Mutations in a nanobody directed at a bacterial hemerythrin-like domain

The binder covered a mostly helical surface of a bacterial hemerythrin-like domain-containing protein, where aliphatic side chains lay among glutamines and charged residues. All structures and binding outcomes described here were computed, not measured.

Target sequence: MKDLKWKDEYLVGIPAIDFQHRRIFDCIISIFGGPTDDDKLRAEAGIIKLLGLLQQHFALEESMMLALSYPELEEHIEEHRQFNADVHDLAQKSLRTKSGVSREAIRITHKWLTEHIMTRDRDYAAFFANPAHQSGNLKRGAK

Starting nanobody: QVQLQESGGGLVQPGGSLRLSCAASGTIVSNRVQGWYRQAPGKERELVASIVNPEFALYAESVEGRFTISRDNVKNTLYLQMNSLKPEDTAMYYCRDLNTESWGQGTQVTVSS

Here is the predicted structure of the unmutated complex.
Amino acid sequence: MKDLKWKDEYLVGIPAIDFQHRRIFDCIISIFGGPTDDDKLRAEAGIIKLLGLLQQHFALEESMMLALSYPELEEHIEEHRQFNADVHDLAQKSLRTKSGVSREAIRITHKWLTEHIMTRDRDYAAFFANPAHQSGNLKRGAK
Amino acid sequence: QVQLQESGGGLVQPGGSLRLSCAASGTIVSNRVQGWYRQAPGKERELVASIVNPEFALYAESVEGRFTISRDNVKNTLYLQMNSLKPEDTAMYYCRDLNTESWGQGTQVTVSS
């Protein structure tokens, strides 16, 4: 049973961010698999792709928070940095074990992401949605 | 979609160096996740190194400190610098684009004792 699947309650209301969140969860599920997949090569590729998706995603979030002068930007960046380091360490360790990526490590990764999205990401999404925090940004696109 | 072509393999003595290249053509993406794999006779293909960006390169323990993966985004070329080569590094080396799951055809590296 896939208790790690995407849920609509993870939406924060910013389409580009929600799209990237969905891709990250889809990547996590692919590592774990509905039927168990013990292919070490496939699981290794999955965690490496996850690293790429996370870096792209965190860069987008941080640039948005910077552009809007989000008050807790530096704290948010530090959480991203620490999580990137943790996933990188997980990937390194998977290269050294016969079984590769552990199911428990992936569940911990999923739990962190879910909690981060539903707390920290919702906080900046609410900040971004408030017109008082944007320079008249109702329909003017950013470049 | 993406086509990959390896080059730079060859015969080298133990302790020697080689630099592998993997030219990529086709679809260009900003978050390319790429890697080098190898397969020795009678063994399974294994990851040697992968790169997301310079800060997040990964290496197999067996190549620690000896191999360096890098990428030139202008030339769309992935590199593997292999130093201090050992006989156990003998294998067919493949580059892979993990985003498209594309493989190159491989280049042979032979370290002769």

Numbering runs sequentially along each chain, without an antibody scheme. Each mutant was built from and compared with the template, the best nanobody up to that point.

The first mutation, p.Phe56Ile, replaced a CDR2 ring that rested against target Gln55, Asn84 and His88. The mutant ranked better and became the template. Ile56 kept only the Gln55 contact, and hydrogen bonds from binder Asn53 and Ala57 disappeared, so the contacts did not explain the gain.

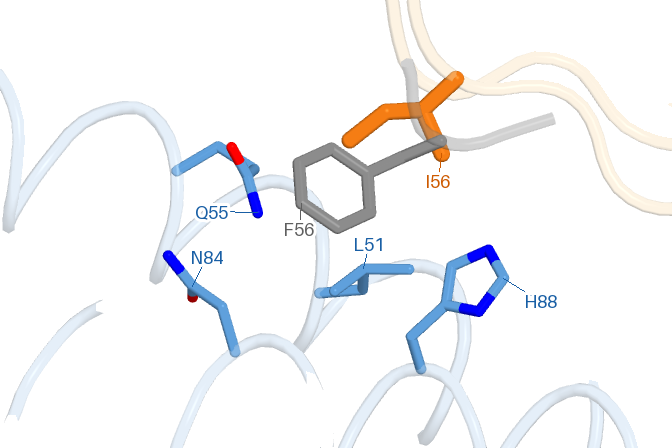
The p.Phe56Ile site, with the old side chain gray, the new one orange, and target Leu51, Gln55, Asn84 and His88 blue. Here and below, any dashes link polar atoms that lie close in one sampled model; the text counts only contacts that most of the models share.

The next mutant combined p.Ser50Trp and p.Tyr59Glu in CDR2 with p.Asn99Tyr in CDR3. Ser50 had lain against target Ile48, while Tyr59 grazed Gln92 and Leu95, and Asn99 grazed Lys49. The mutant ranked far worse, and no reliable complex emerged. Tryptophan may have been too bulky beside Ile48, though its effect was not isolated.

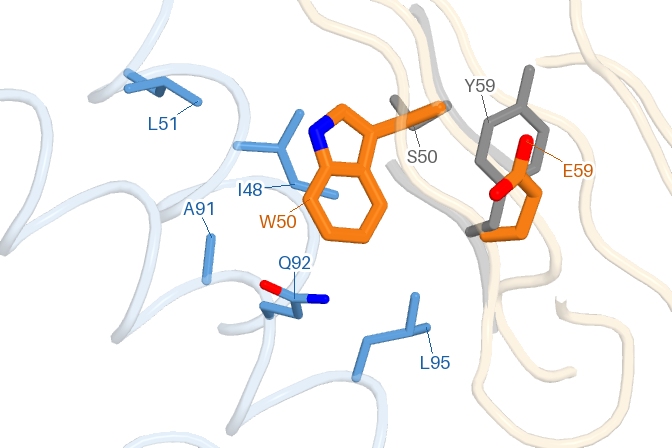
Mutations p.Ser50Trp and p.Tyr59Glu near target Ile48, Gln92 and Leu95.

Mutations p.Val52Thr, p.Leu58Phe and p.Leu98Tyr altered three aliphatic contacts: Val52 with target Leu51, Leu58 with Ile48, His88 and Gln92, and Leu98 with Ala45, Ile48 and Lys49. Together they were predicted to impair binding severely. The nanobody could not be placed with confidence, perhaps because two rigid rings crowded Ile48.

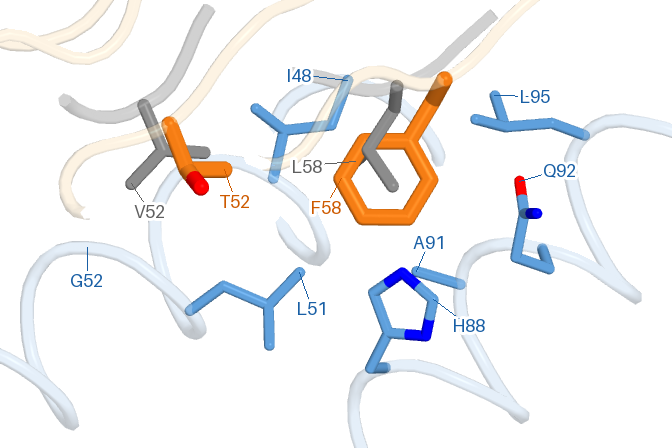
Mutations p.Leu58Phe and p.Val52Thr near target Ile48, Leu51 and His88.

Another mutant carried p.Val33Ala in CDR1, p.Asn53Phe and p.Asn99Asp. Val33 had touched target Ile48, whereas Asn53 and Asn99 only brushed Gln55 and Lys49, respectively. It was expected to be a stronger binder and became the template. Ala33 met Lys49, Asp99 remained a marginal contact, and Phe53 lay across Gln55 and Gln56. The ring's broader coverage may have helped offset a new approach of like charges, binder Glu44 and target Asp37.

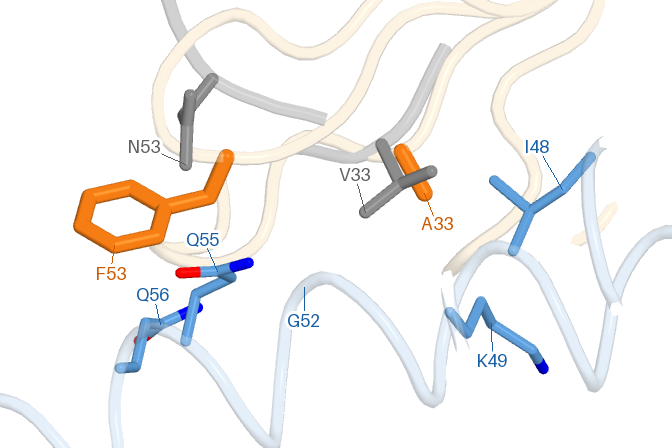
Mutations p.Asn53Phe and p.Val33Ala near target Lys49, Gln55 and Gln56.

Next came p.Ser30Ala, p.Arg32Val, p.Ser50Ala and p.Arg96Tyr. Ser30 had hydrogen-bonded to target Gln56, Arg32 had no stable partner, Ser50 touched Ile48, and binder Arg96 skimmed Leu41 and Ala45. The set was predicted to improve binding and was carried forward. Ala30 bonded to Gln56 through its backbone, Val32 settled on Gly52 and Leu53, Ala50 stayed on Ile48, and Tyr96 made no lasting contact. The nanobody framework gained backbone hydrogen bonds to target Arg96 and Lys98, and the like charges separated. Added nonpolar packing plausibly contributed, but no single mutation could be credited.

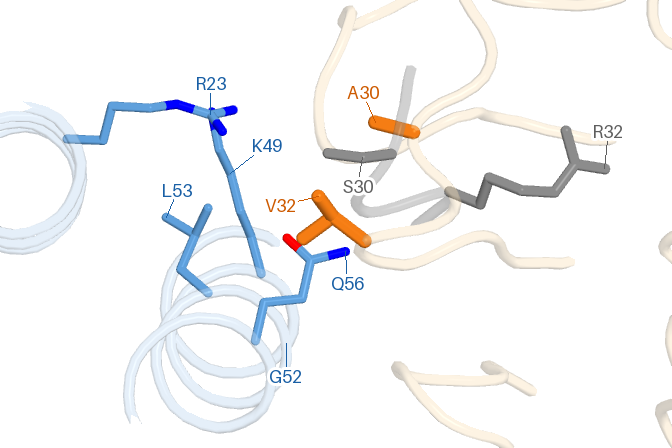
Mutations p.Arg32Val and p.Ser30Ala near target Gly52, Leu53 and Gln56.

Mutations p.Val52Pro, p.Ala57Gly, p.Leu58Glu and p.Asp99Glu followed. Val52 touched target Leu51, Ala57 had no steady partner, Leu58 covered Ile48, His88 and Gln92, and Asp99 now formed salt bridges with Arg23 and Lys49. This mutant ranked much worse. Glu99 kept both bridges and Glu58 hydrogen-bonded to His88 and Gln92, but binder Ala30 and Val32 lost their contacts. Placing a carboxylate against Ile48 and Leu51 may have cost more than the new bonds returned.

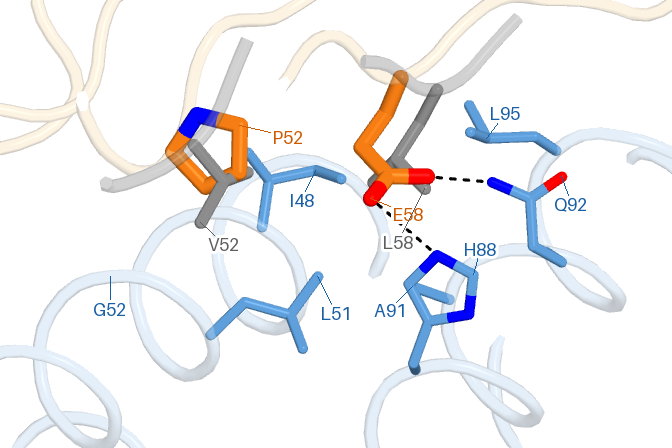
Mutations p.Leu58Glu and p.Val52Pro near target Ile48, Leu51, His88 and Gln92.

On its own, p.Ala50Tyr enlarged a residue resting on target Ile48. The result was expected to be a far weaker binder. Tyr50 still reached Ile48, but binder Leu47 lost target Glu44 and Lys98, and Leu58 lost His88. The ring probably pushed its neighbors off the surface, consistent with the earlier tryptophan mutant.

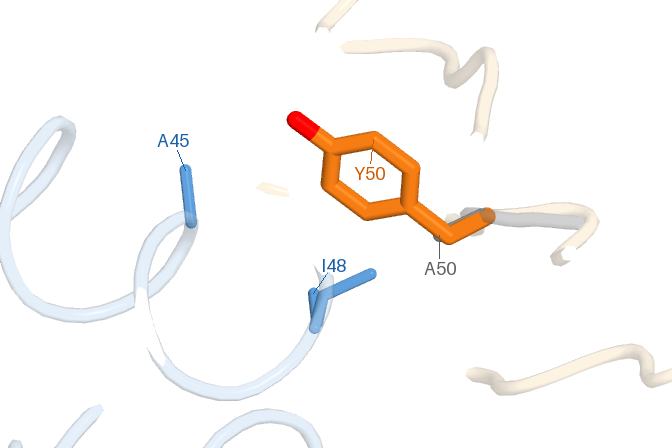
Mutation p.Ala50Tyr near target Ala45 and Ile48.

In the mutant with p.Pro54Ile, p.Tyr59Thr and p.Leu98Pro, two of the replaced residues were peripheral: Pro54 at target Gln55, and Tyr59 at Gln92, Leu95 and Arg96. Leu98 sat on Ala45 and Ile48. A large impairment of binding was predicted. Ile54 found no stable partner, Thr59 stayed peripheral, and Pro98 touched Lys49 instead, suggesting a cost for leaving the nonpolar patch.

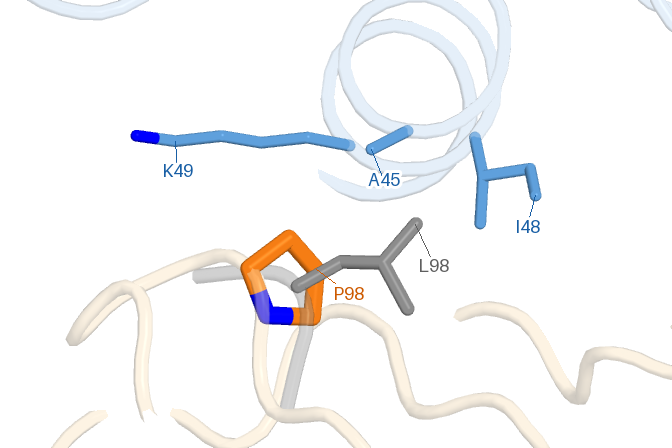
Mutation p.Leu98Pro near target Ala45, Ile48 and Lys49.

The combination p.Ala30Gln, p.Val32Asn and p.Val52Phe changed residues contacting target Gln56, Gly52 with Leu53, and Leu51, respectively. It ranked worse. Gln30 hydrogen-bonded to Arg23, Asn32 bonded to Gln56 and the Lys49 backbone, and Phe52 covered Leu51 and Gly52. These additions apparently did not repay the loss of the framework bonds to target Arg96 and Lys98 and of the Asp99 bridge to Arg23.

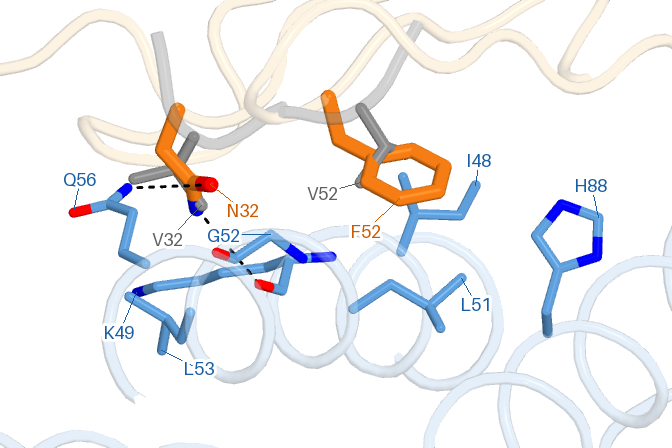
Mutations p.Val32Asn and p.Val52Phe near target Lys49, Leu51, Gly52 and Gln56.

Mutations p.Phe53Ile, p.Leu58Met and p.Leu98Asn replaced the ring on target Gln55 and Gln56 and both leucines flanking Ile48. The mutant was expected to be a weaker binder. Ile53 scarcely reached Gln55, Met58 traded His88 for Ala91 and Leu95, and Asn98 left Ile48, hydrogen-bonding to the Ala45 backbone. Reduced packing at binder positions 53 and 98 was a plausible cause.

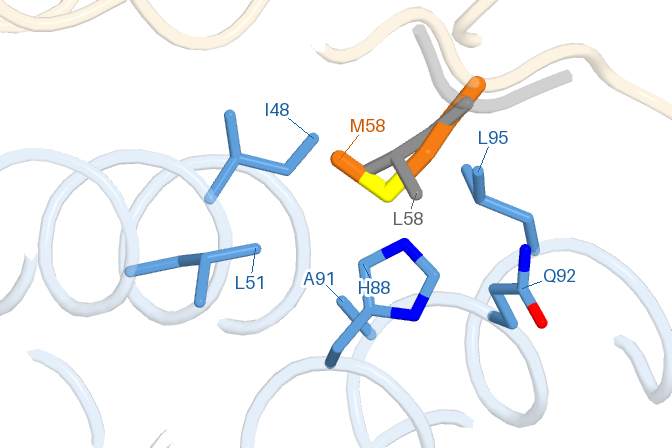
Mutation p.Leu58Met near target Ile48, His88, Ala91 and Leu95.

A further mutant joined p.Val32Tyr, p.Ala33Tyr, p.Phe53Thr and p.Pro54Leu. Val32 had covered target Gly52 and Leu53, and Phe53 covered Gln55 and Gln56; Ala33 lightly touched Ile48 and Lys49, as Pro54 did Gln55. Its rank was far worse. Tyr32 and Leu54 had no steady partners, Tyr33 lay on Gly52, and Thr53 retained only Gln55. The two tyrosines may have been too large for CDR1 to sit against the helix as before.

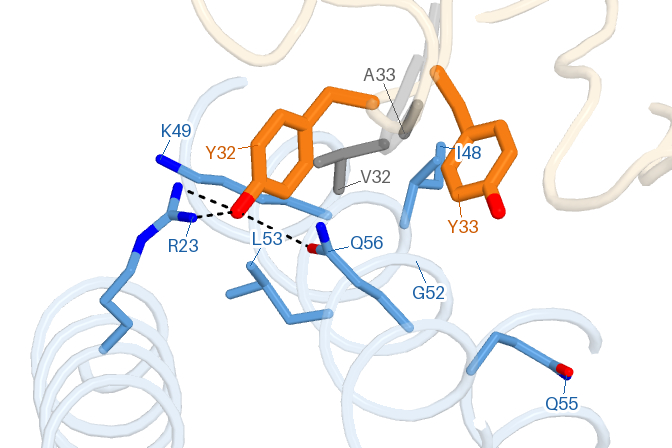
Mutations p.Val32Tyr and p.Ala33Tyr near target Lys49, Gly52 and Leu53.

The single mutation p.Val32Ile added one carbon to the side chain on target Gly52 and Leu53. Predicted binding was essentially unchanged, and the template was retained. Ile32 kept both contacts and reached Gln56, while binder Ala30 lost its bond to that glutamine, possibly an even exchange.

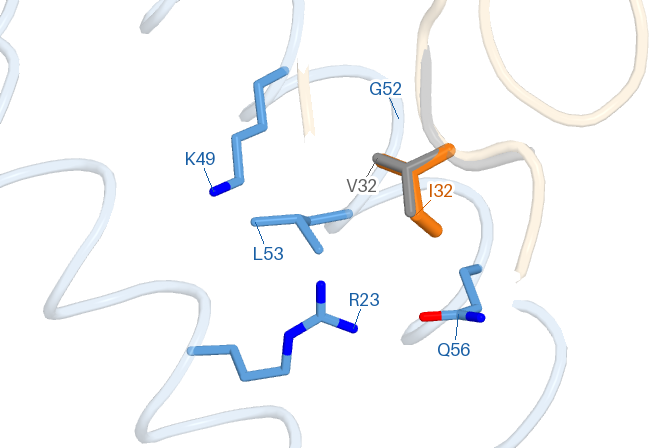
Mutation p.Val32Ile near target Gly52, Leu53 and Gln56.

Within CDR2, p.Val52Asn, p.Pro54Gly and p.Tyr59Gln altered the contact with target Leu51 and the light contacts at Gln55 and around Gln92. They were predicted to impair binding greatly. Asn52 left Leu51 and hydrogen-bonded to the Ile48 backbone, the nanobody shifted, and Ala30 and Val32 lost their partners. A lost nonpolar contact and a more flexible loop could both have contributed.

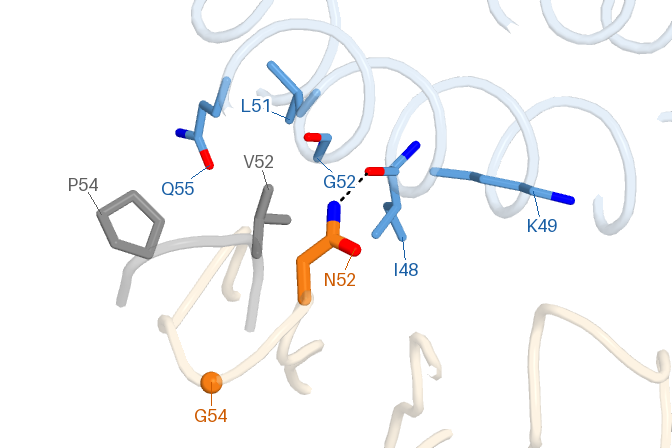
Mutations p.Val52Asn and p.Pro54Gly near target Ile48, Leu51 and Gln55.

Mutation p.Leu98Val shortened the CDR3 side chain lying on target Ala45 and Ile48. This mutant ranked worse. Val98 touched Lys49 instead, and binder Leu47 lost target Glu44 and Lys98. Hydrophobicity alone seemed insufficient: leucine's length and shape probably mattered, since none of its replacements was seen to hold Ile48.

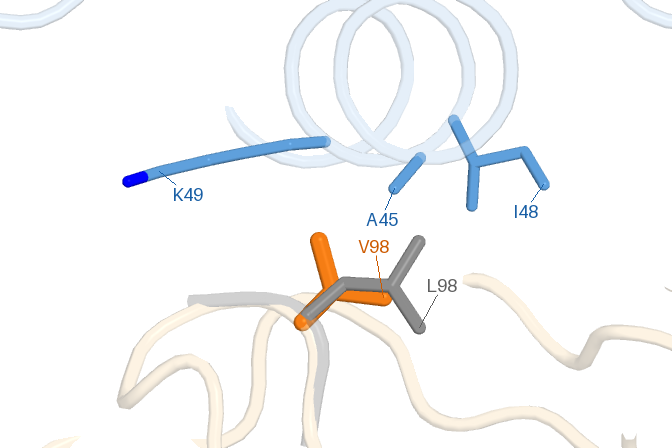
Mutation p.Leu98Val near target Ala45, Ile48 and Lys49.

Mutations p.Ala30Asp, p.Ala33Leu, p.Phe53Val and p.Leu58Met were made together. Ala30 had bonded to target Gln56, Ala33 grazed Ile48 and Lys49, Phe53 spanned Gln55 and Gln56, and Leu58 touched Ile48, His88 and Gln92. A much weaker binder was expected. Asp30 had no stable partner, Val53 only brushed Gln55, and Met58 left Ile48 and His88. Leu33 pressed on Lys49 and Gly52, perhaps displacing binder Val32, which lost its contacts.

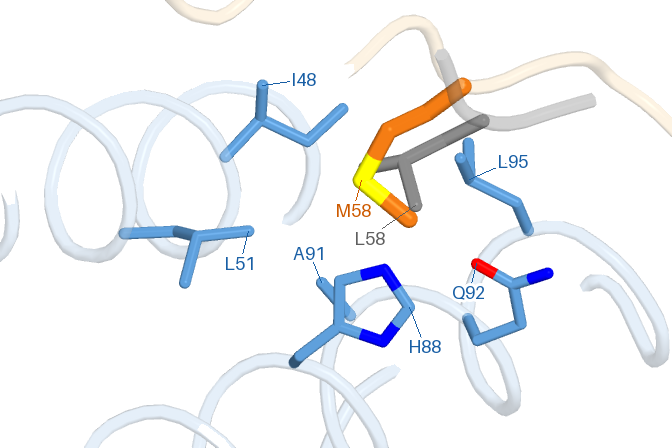
Mutation p.Leu58Met near target Ile48, Ala91, Gln92 and Leu95.

The best design overall carried p.Ser30Ala, p.Arg32Val, p.Val33Ala, p.Ser50Ala, p.Asn53Phe, p.Phe56Ile, p.Arg96Tyr and p.Asn99Asp. It ranked far better than the starting nanobody, and its interface was predicted with confidence.

Final sequence: QVQLQESGGGLVQPGGSLRLSCAASGTIVANVAQGWYRQAPGKERELVAAIVFPEIALYAESVEGRFTISRDNVKNTLYLQMNSLKPEDTAMYYCYDLDTESWGQGTQVTVSS

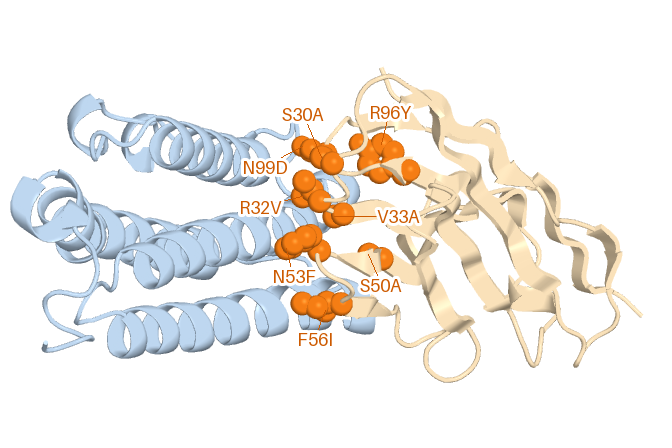
The final complex, with the target pale blue, the binder pale orange and side chains differing from the start as orange spheres.

The predictions favored close nonpolar packing around target Ile48, supplied by a small residue at binder position 50 and leucines at 58 and 98. Along the same helix, they favored valine or isoleucine at binder position 32 over Gly52 and Leu53, alanine at 33, valine at 52 against Leu51, phenylalanine at 53 across Gln55 and Gln56, and isoleucine over phenylalanine at 56. At the edges, the preferred design paired binder Asp99 with target Arg23 and Lys49, and used framework Leu47, Glu61 and Glu64 to hold target Leu95, Arg96 and Lys98.

The predictions disfavored a large ring at binder position 50 and shortening Leu98. Less certainly, because these mutations came in groups, they disfavored bulk at 33 and polar replacements at 32, 52, 58 and 98, even where new hydrogen bonds formed.